Variants of a minibinder against Chloracidobacterium FlgN

The target is the FlgN protein from Chloracidobacterium.

Target sequence: MKTRQQIDREERSLRDLREAGRALETLTRRLAKRFDAVPKGTRPQLSKQDLEDLKQVEKLAKRVRDLQGARGDGEDATPLPGDFSEQIALLAQLGTEVRQQSEQVSRHTVSVGILARTTRLLRLSRVLRATDL

Starting binder sequence: SSKERAKKYAQLIKDLFKSALKQGVDPKIIKDLEESTKENLKSAKTPAEQEKVYKLLYEAYQKQIKALLQ

All structures and outcomes here are predictions from a structural model, plausible but untested by experiment.

The first round makes the substitution V53A in helix 3 of the binder, where the valine rests against target V112. The variant comes out level with the parent sequence in the prediction, so V53 stays. Alanine still reaches V112, although binder L56 loses its contact with that residue. This edge of the hydrophobic patch seems to tolerate a little less bulk.

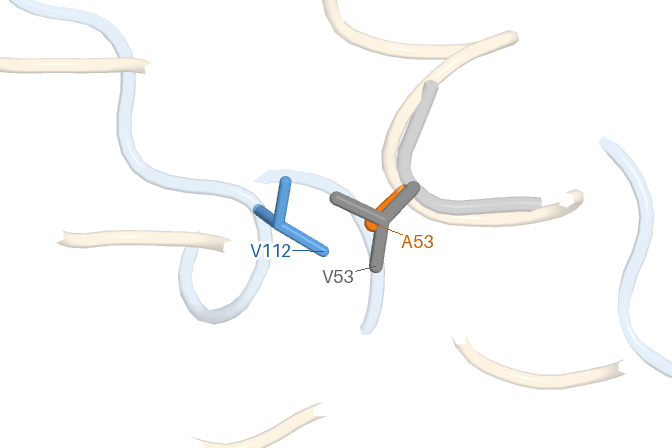
Binder V53A beside target V112, with the old side chain in gray, the new one in orange and the target in blue. Dashes in these pictures mark polar contacts in a single prediction; the text follows the consensus of the predictions, so the two can differ.

Round 2 moves one turn along the helix with L57W. The leucine lies against both V110 and V112 of the target. In the prediction this variant comes out behind, and it is dropped. The model cannot place it reliably, so there are no new contacts to read, but an indole ring is probably too large for the space beside the two valines.

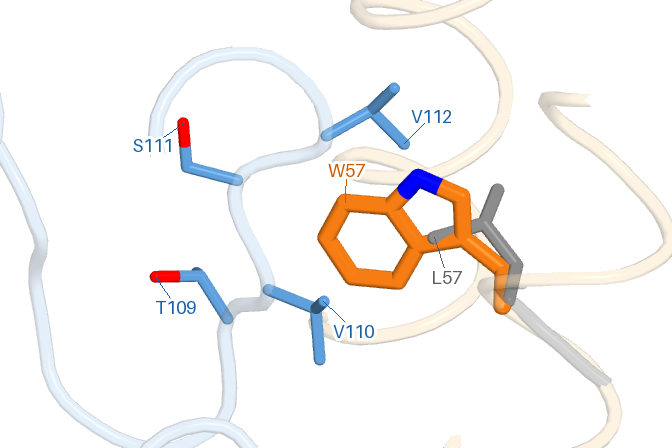
Binder L57W, laid onto the parent's pose, with target T109, V110, S111 and V112.

Round 3 tries E59Q, at a helix 3 glutamate that only grazes target G69 and R71. The prediction is essentially unchanged, and so is the parent sequence. Glutamine keeps a faint contact with G69, and the negative charge appears to matter little here.

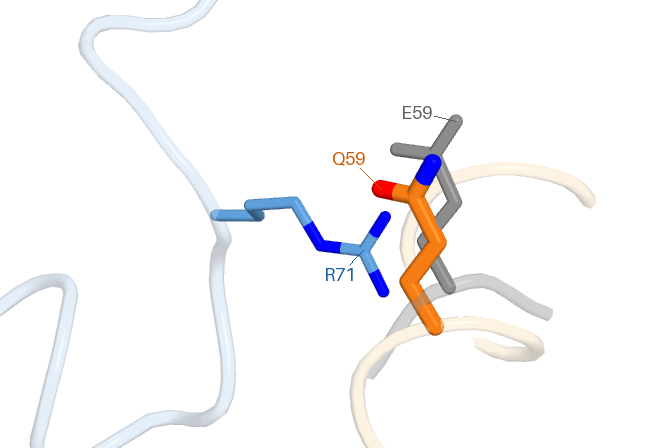
Binder E59Q near target R71.

In round 4, V53I adds a methyl group to the valine that meets target V112. It comes out even in the prediction and is not kept. Its pose is uncertain, but with neither alanine nor isoleucine making a difference, modest changes of size seem to offer little at this position.

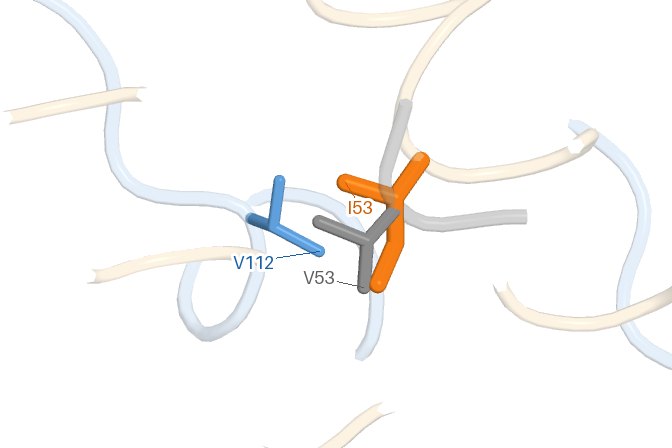
Binder V53I with target V112.

Round 5 is D26E, in the binder loop before helix 2, where the aspartate brushes target M1 and K2. Variant and parent are about tied in the prediction, and D26 remains. Glutamate carries the same charge on a longer arm and makes only a marginal contact with K2.

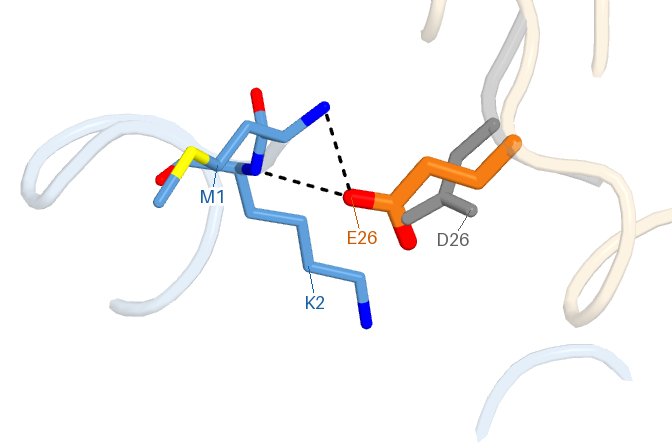
Binder D26E beside target M1 and K2.

In round 6, I29V shortens a helix 2 side chain that leans on target K2 and H108. This comes out neither ahead nor behind in the prediction, so isoleucine is retained. The pose is too uncertain to interpret, though a smaller hydrophobic residue is apparently acceptable.

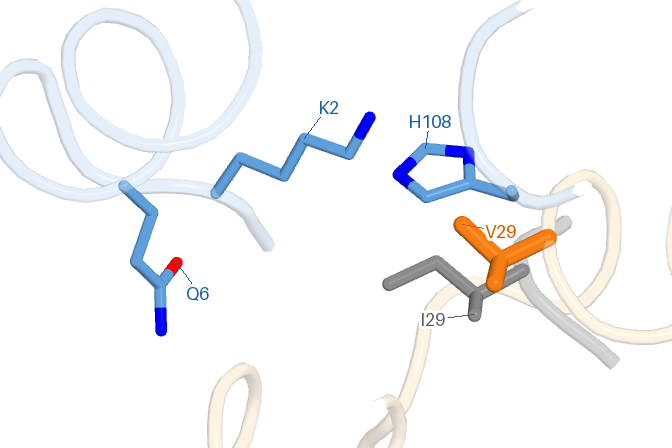
Binder I29V with target K2, Q6 and H108.

Round 7 introduces L68H near the end of helix 3, where the leucine just reaches target E10. The predicted result is a draw, and the parent sequence stands. The histidine has no dependable placement, and the leucine probably had little to lose.

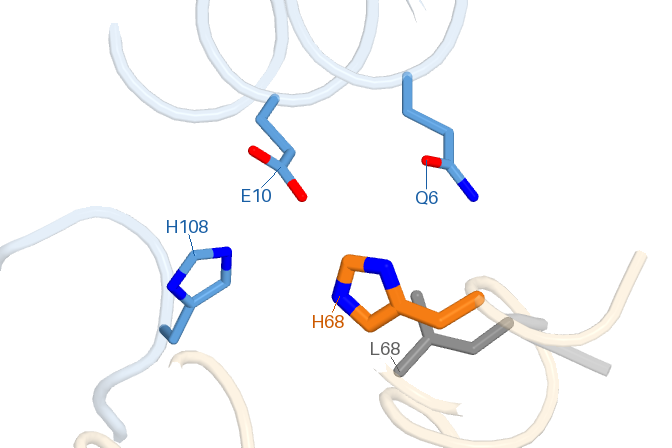
Binder L68H with target Q6, E10 and H108.

Round 8 pairs K55E with Q70N. Binder K55, in helix 3, skims target E75, while Q70 at the binder's tail has no consistent partner. Together they come out level in the prediction, and neither is carried forward. The model settles on no clear pose, but the indifference to a charge reversal fits the peripheral location.

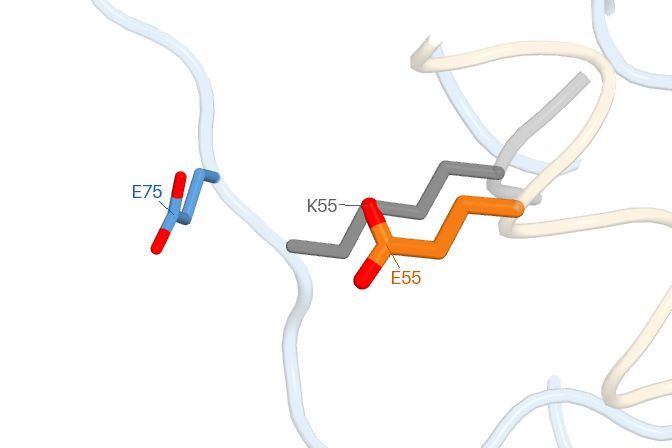
Binder K55E near target E75.

Round 9 tests Q64K in helix 3. The glutamine sits loosely among target Q68, H108, T109 and V110, hardly engaging any of them. Lysine comes out ahead in the prediction, and Q64K enters the parent sequence. The new side chain lies against target V110. Lysine has a longer hydrocarbon stem than glutamine, which likely covers the valine better while letting the charged tip stay in water.

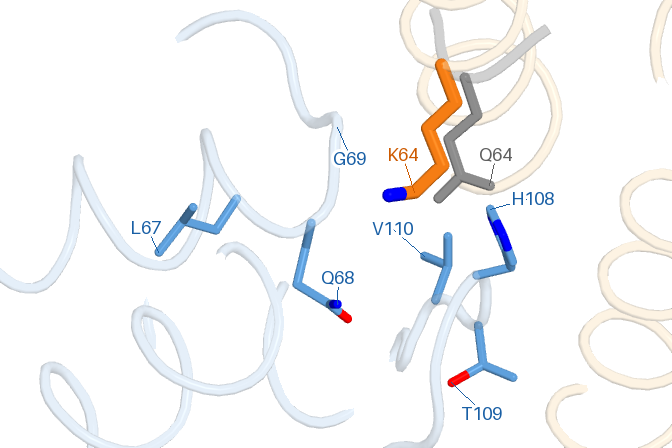
Binder Q64K among target Q68, H108, T109 and V110.

Round 10 combines S36V and K63H. Binder S36, in helix 2, touches target T109 and hydrogen-bonds to the backbone of target V110. Binder K63, in helix 3, forms a salt bridge with target D66 and rests on target G69. The pair comes out far behind in the prediction and is discarded. No reliable pose emerges. A valine side chain cannot make the serine's hydrogen bond, which is one plausible cost, but the two substitutions cannot be judged separately.

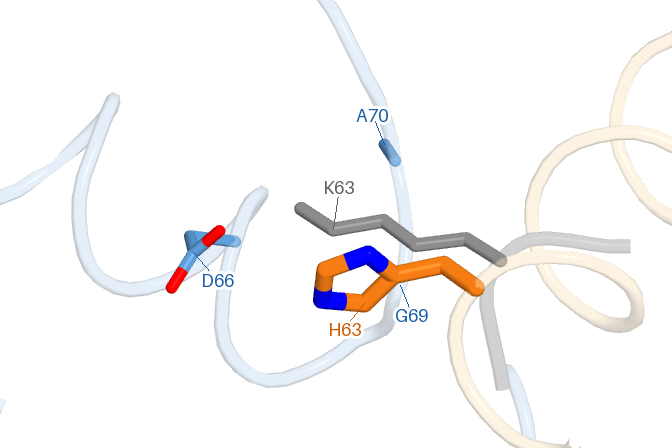
Binder K63H with target D66, G69 and A70.

Round 11 makes D32E and K63N together. The helix 2 aspartate has only glancing contacts with target R107, H108 and T109, and the lysine again starts out against target D66 and G69. This variant comes out ahead in the prediction, and both substitutions join the parent sequence. Binder E32 now reaches far enough to lie against target H108. Binder N63 gives up the salt bridge, but nestles against target G69 and R71, hydrogen-bonding to the G69 backbone and to R71. A short amide is well suited to the accessible main chain of a glycine in a loop, although either substitution, or both, could account for the gain.

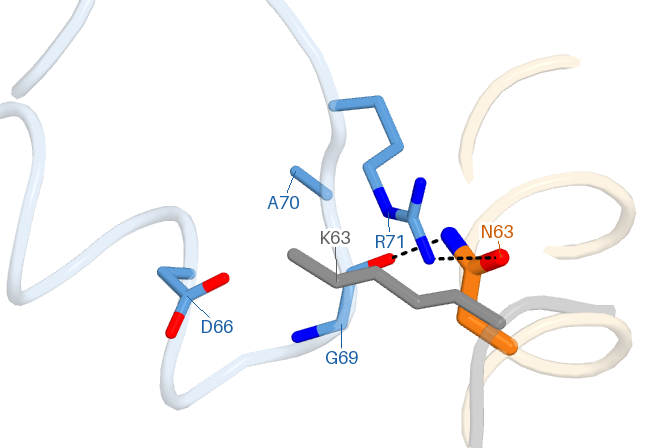
Binder K63N with target D66, G69, A70 and R71.

Round 12 applies D26E to the new parent sequence, in which the loop aspartate lightly touches target K2. The prediction shows no real change, and D26 stays. The glutamate does contact target M1 and hydrogen-bond to the backbone of M1 and K2. Bonds to a chain end, which is often mobile and well solvated, may simply be worth little.

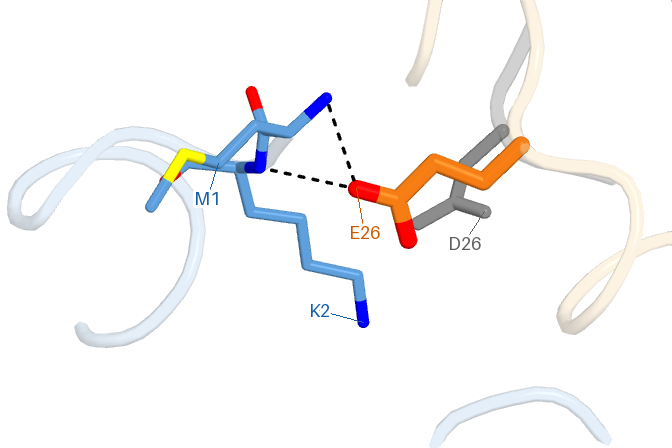
Binder D26E with target M1 and K2.

In round 13, K64G removes the side chain that covers target V110. The variant falls far behind in the prediction, and lysine is kept. The model finds no trustworthy pose. Glycine leaves nothing to set against the valine and also tends to destabilize a helix, so both effects may contribute.

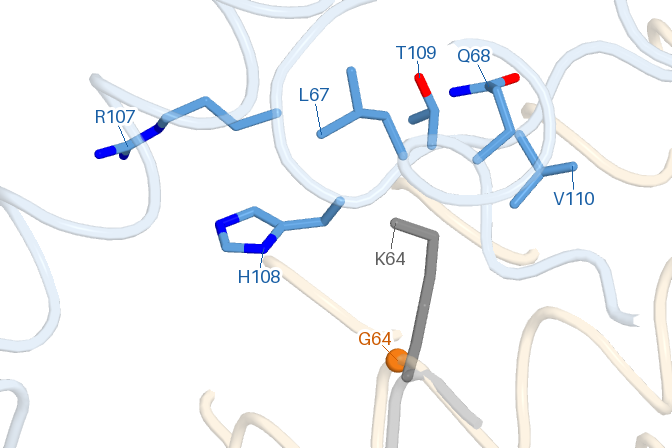
Binder K64G with target residues including Q68, H108, T109 and V110.

Round 14 brings A60S and K64W into helix 3. The alanine is tucked against target G69 and V110, and the lysine shares that valine. In the prediction the double variant comes out far behind, so neither substitution survives. Serine keeps the alanine's partners, whereas tryptophan leaves V110 for target Q68 and H108. Uncovering the valine could be costly, as could putting a hydroxyl into a tight nonpolar site, and this round does not distinguish the two.

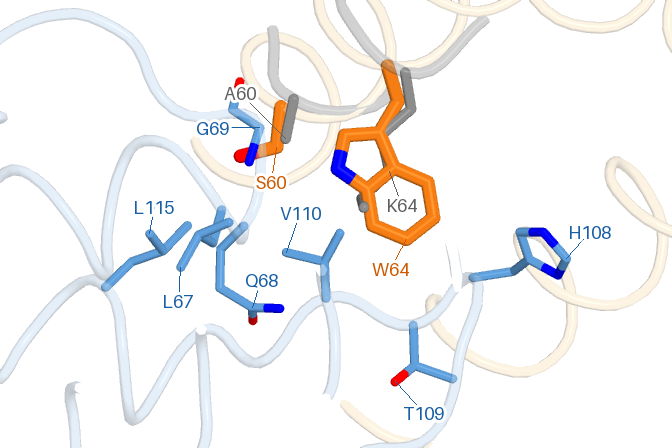
Binder K64W and A60S with target residues including Q68, G69, H108 and V110.

Round 15 is S36N, replacing the helix 2 serine that touches target T109 and bonds to the target V110 backbone. It comes out far ahead in the prediction and becomes part of the parent sequence. Asparagine preserves both interactions and also presses against V110. Other contacts shift with it: binder E32 leaves target H108 to rest on T109 and hydrogen-bond to S106, while binder K64 picks up H108. The likely explanation is that the larger amide fills the space better while still satisfying the loop's backbone, perhaps helped by these neighboring adjustments.

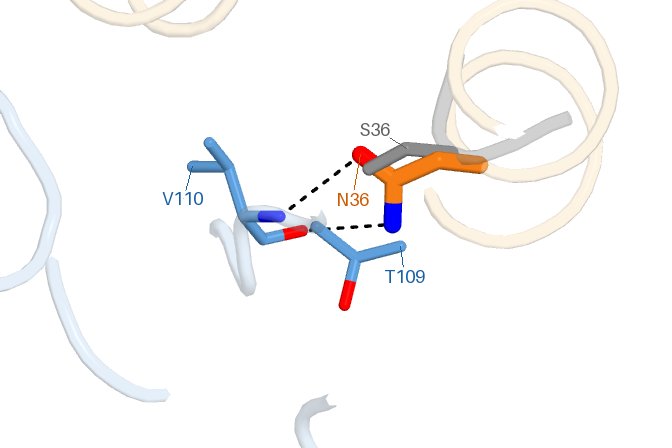
Binder S36N against target T109 and V110.

Round 16 joins I29N with V53I. In this parent sequence the isoleucine rests on target H108 and the valine on target V112. The prediction puts the pair far behind, and both are set aside. Binder N29 still touches H108 and adds hydrogen bonds to it and to target K2, binder I53 keeps its contact with V112, and binder E32 regains H108. The contacts alone do not explain the loss. Since V53I was neutral on an earlier parent, suspicion falls on I29N, whose new bonds may not repay the cost of taking an amide out of water.

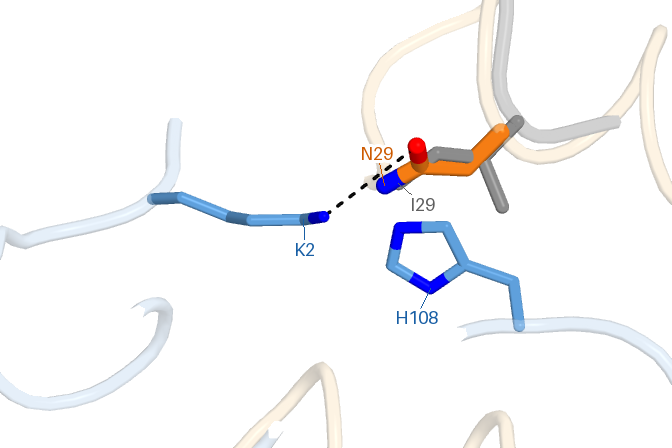
Binder I29N with target K2 and H108.

Round 17 tries E59W, at the helix 3 glutamate that now only brushes target G69. The tryptophan variant comes out far behind in the prediction and is not adopted. It makes the same slight contact, so the interface offers no clear cause. A large aromatic group left exposed, or the loss of a helix-friendly polar residue, might be responsible.

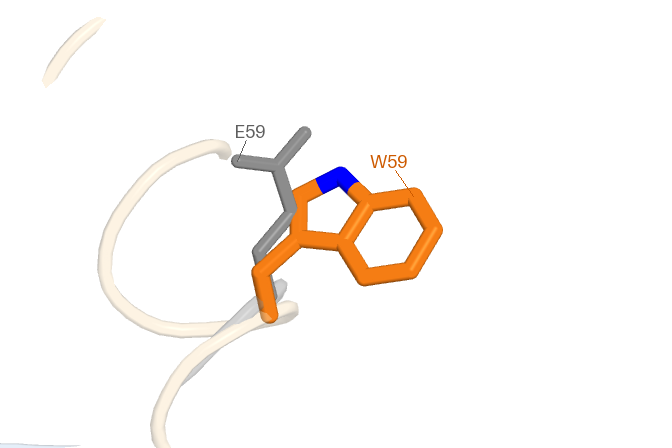
Binder E59W, with no target residue near enough to be drawn.

In round 18, A60V enlarges the residue seated against target G69 and V110. This lands far behind the parent sequence in the prediction, and alanine stays. Valine keeps both partners and adds target A70, and binder L56 gains target L115. However, binder L57 and Y61 both lose target V110, and binder L33 loses target H108. The branched side chain seems to act as a wedge, lifting its neighbors away from the target loop.

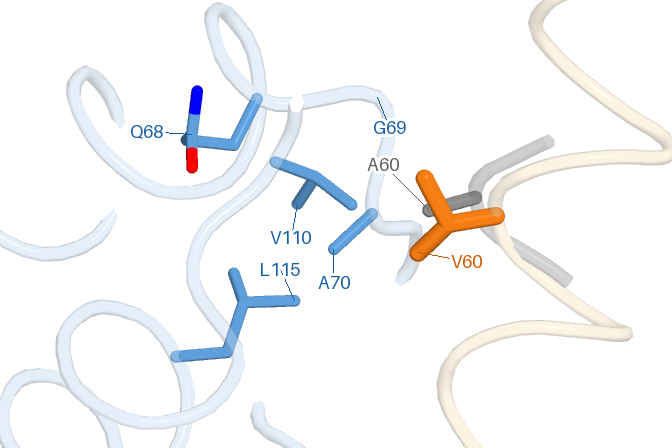
Binder A60V with target Q68, G69, A70, V110 and L115.

Round 19 makes I29T, at the helix 2 isoleucine lying against target H108. Threonine comes out behind in the prediction, so I29 is retained. The contact with H108 persists, which points to its chemistry as the issue. Valine, nearly the same shape as threonine, was tolerated on an earlier parent, while both variants with a polar residue here lost ground. The histidine ring probably favors a nonpolar partner at this spot.

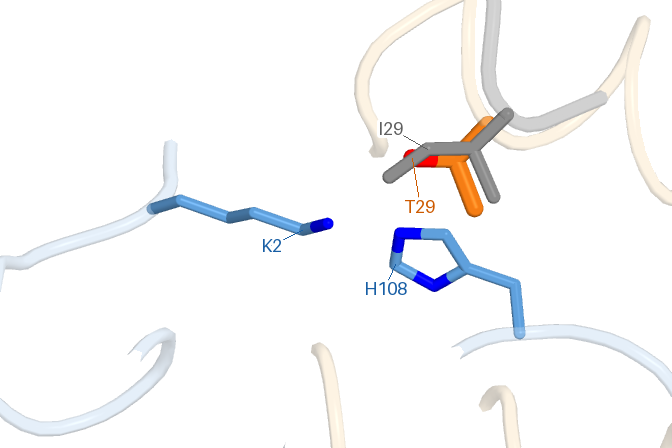
Binder I29T with target K2 and H108.

The best design of the series carries D32E, S36N, K63N and Q64K. It comes out far ahead of the starting sequence in the prediction, and its interface is modelled with confidence.

Final binder sequence: SSKERAKKYAQLIKDLFKSALKQGVDPKIIKELEENTKENLKSAKTPAEQEKVYKLLYEAYQNKIKALLQ

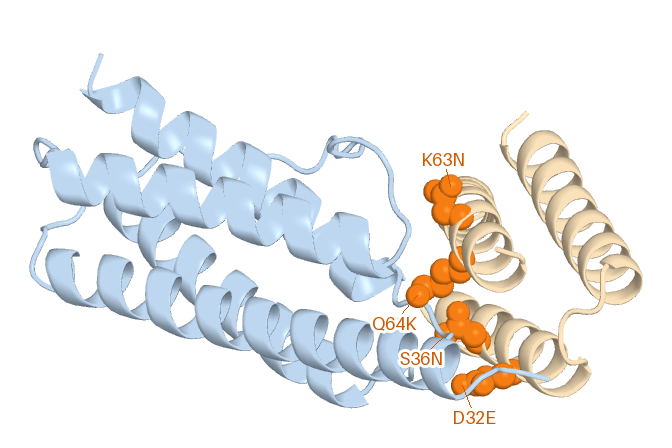
The whole final complex, with the target in pale blue, the binder in pale orange and the side chains that differ from the start as orange spheres.

Against this target, the predictions favor a binder that holds the stretch from H108 to V112 by both its backbone and its side chains. Binder helix 2 supplies the backbone hydrogen bonds, from N36 to target V110 and from N40 to target V110 and V112. Asparagine is strongly preferred to serine at position 36, while N40 was never varied. Binder I29 and L33 provide a nonpolar surface for target H108, and binder E32 reaches target S106 and T109.

On binder helix 3, the predictions favor close, mostly aliphatic cover for the two target valines: V53, L56 and L57 around target V112, and L57, A60, Y61 and K64 around target V110. Position 53 accepts small changes in size, position 60 does best with alanine, and position 64 with the long, slender lysine. Binder N63 bonds to the backbone of target G69, and the salt bridge it replaces appears dispensable, although its benefit is seen only together with E32.

The predictions disfavor added bulk at binder positions 57 and 60, polar residues at 29, glycine at 64 and tryptophan at 59. The peripheral substitutions at 26, 55, 68 and 70 make little predicted difference. Extra contacts are no guarantee of better predicted binding, and they seem to help most when they fit the target's loops without displacing the packing around V110.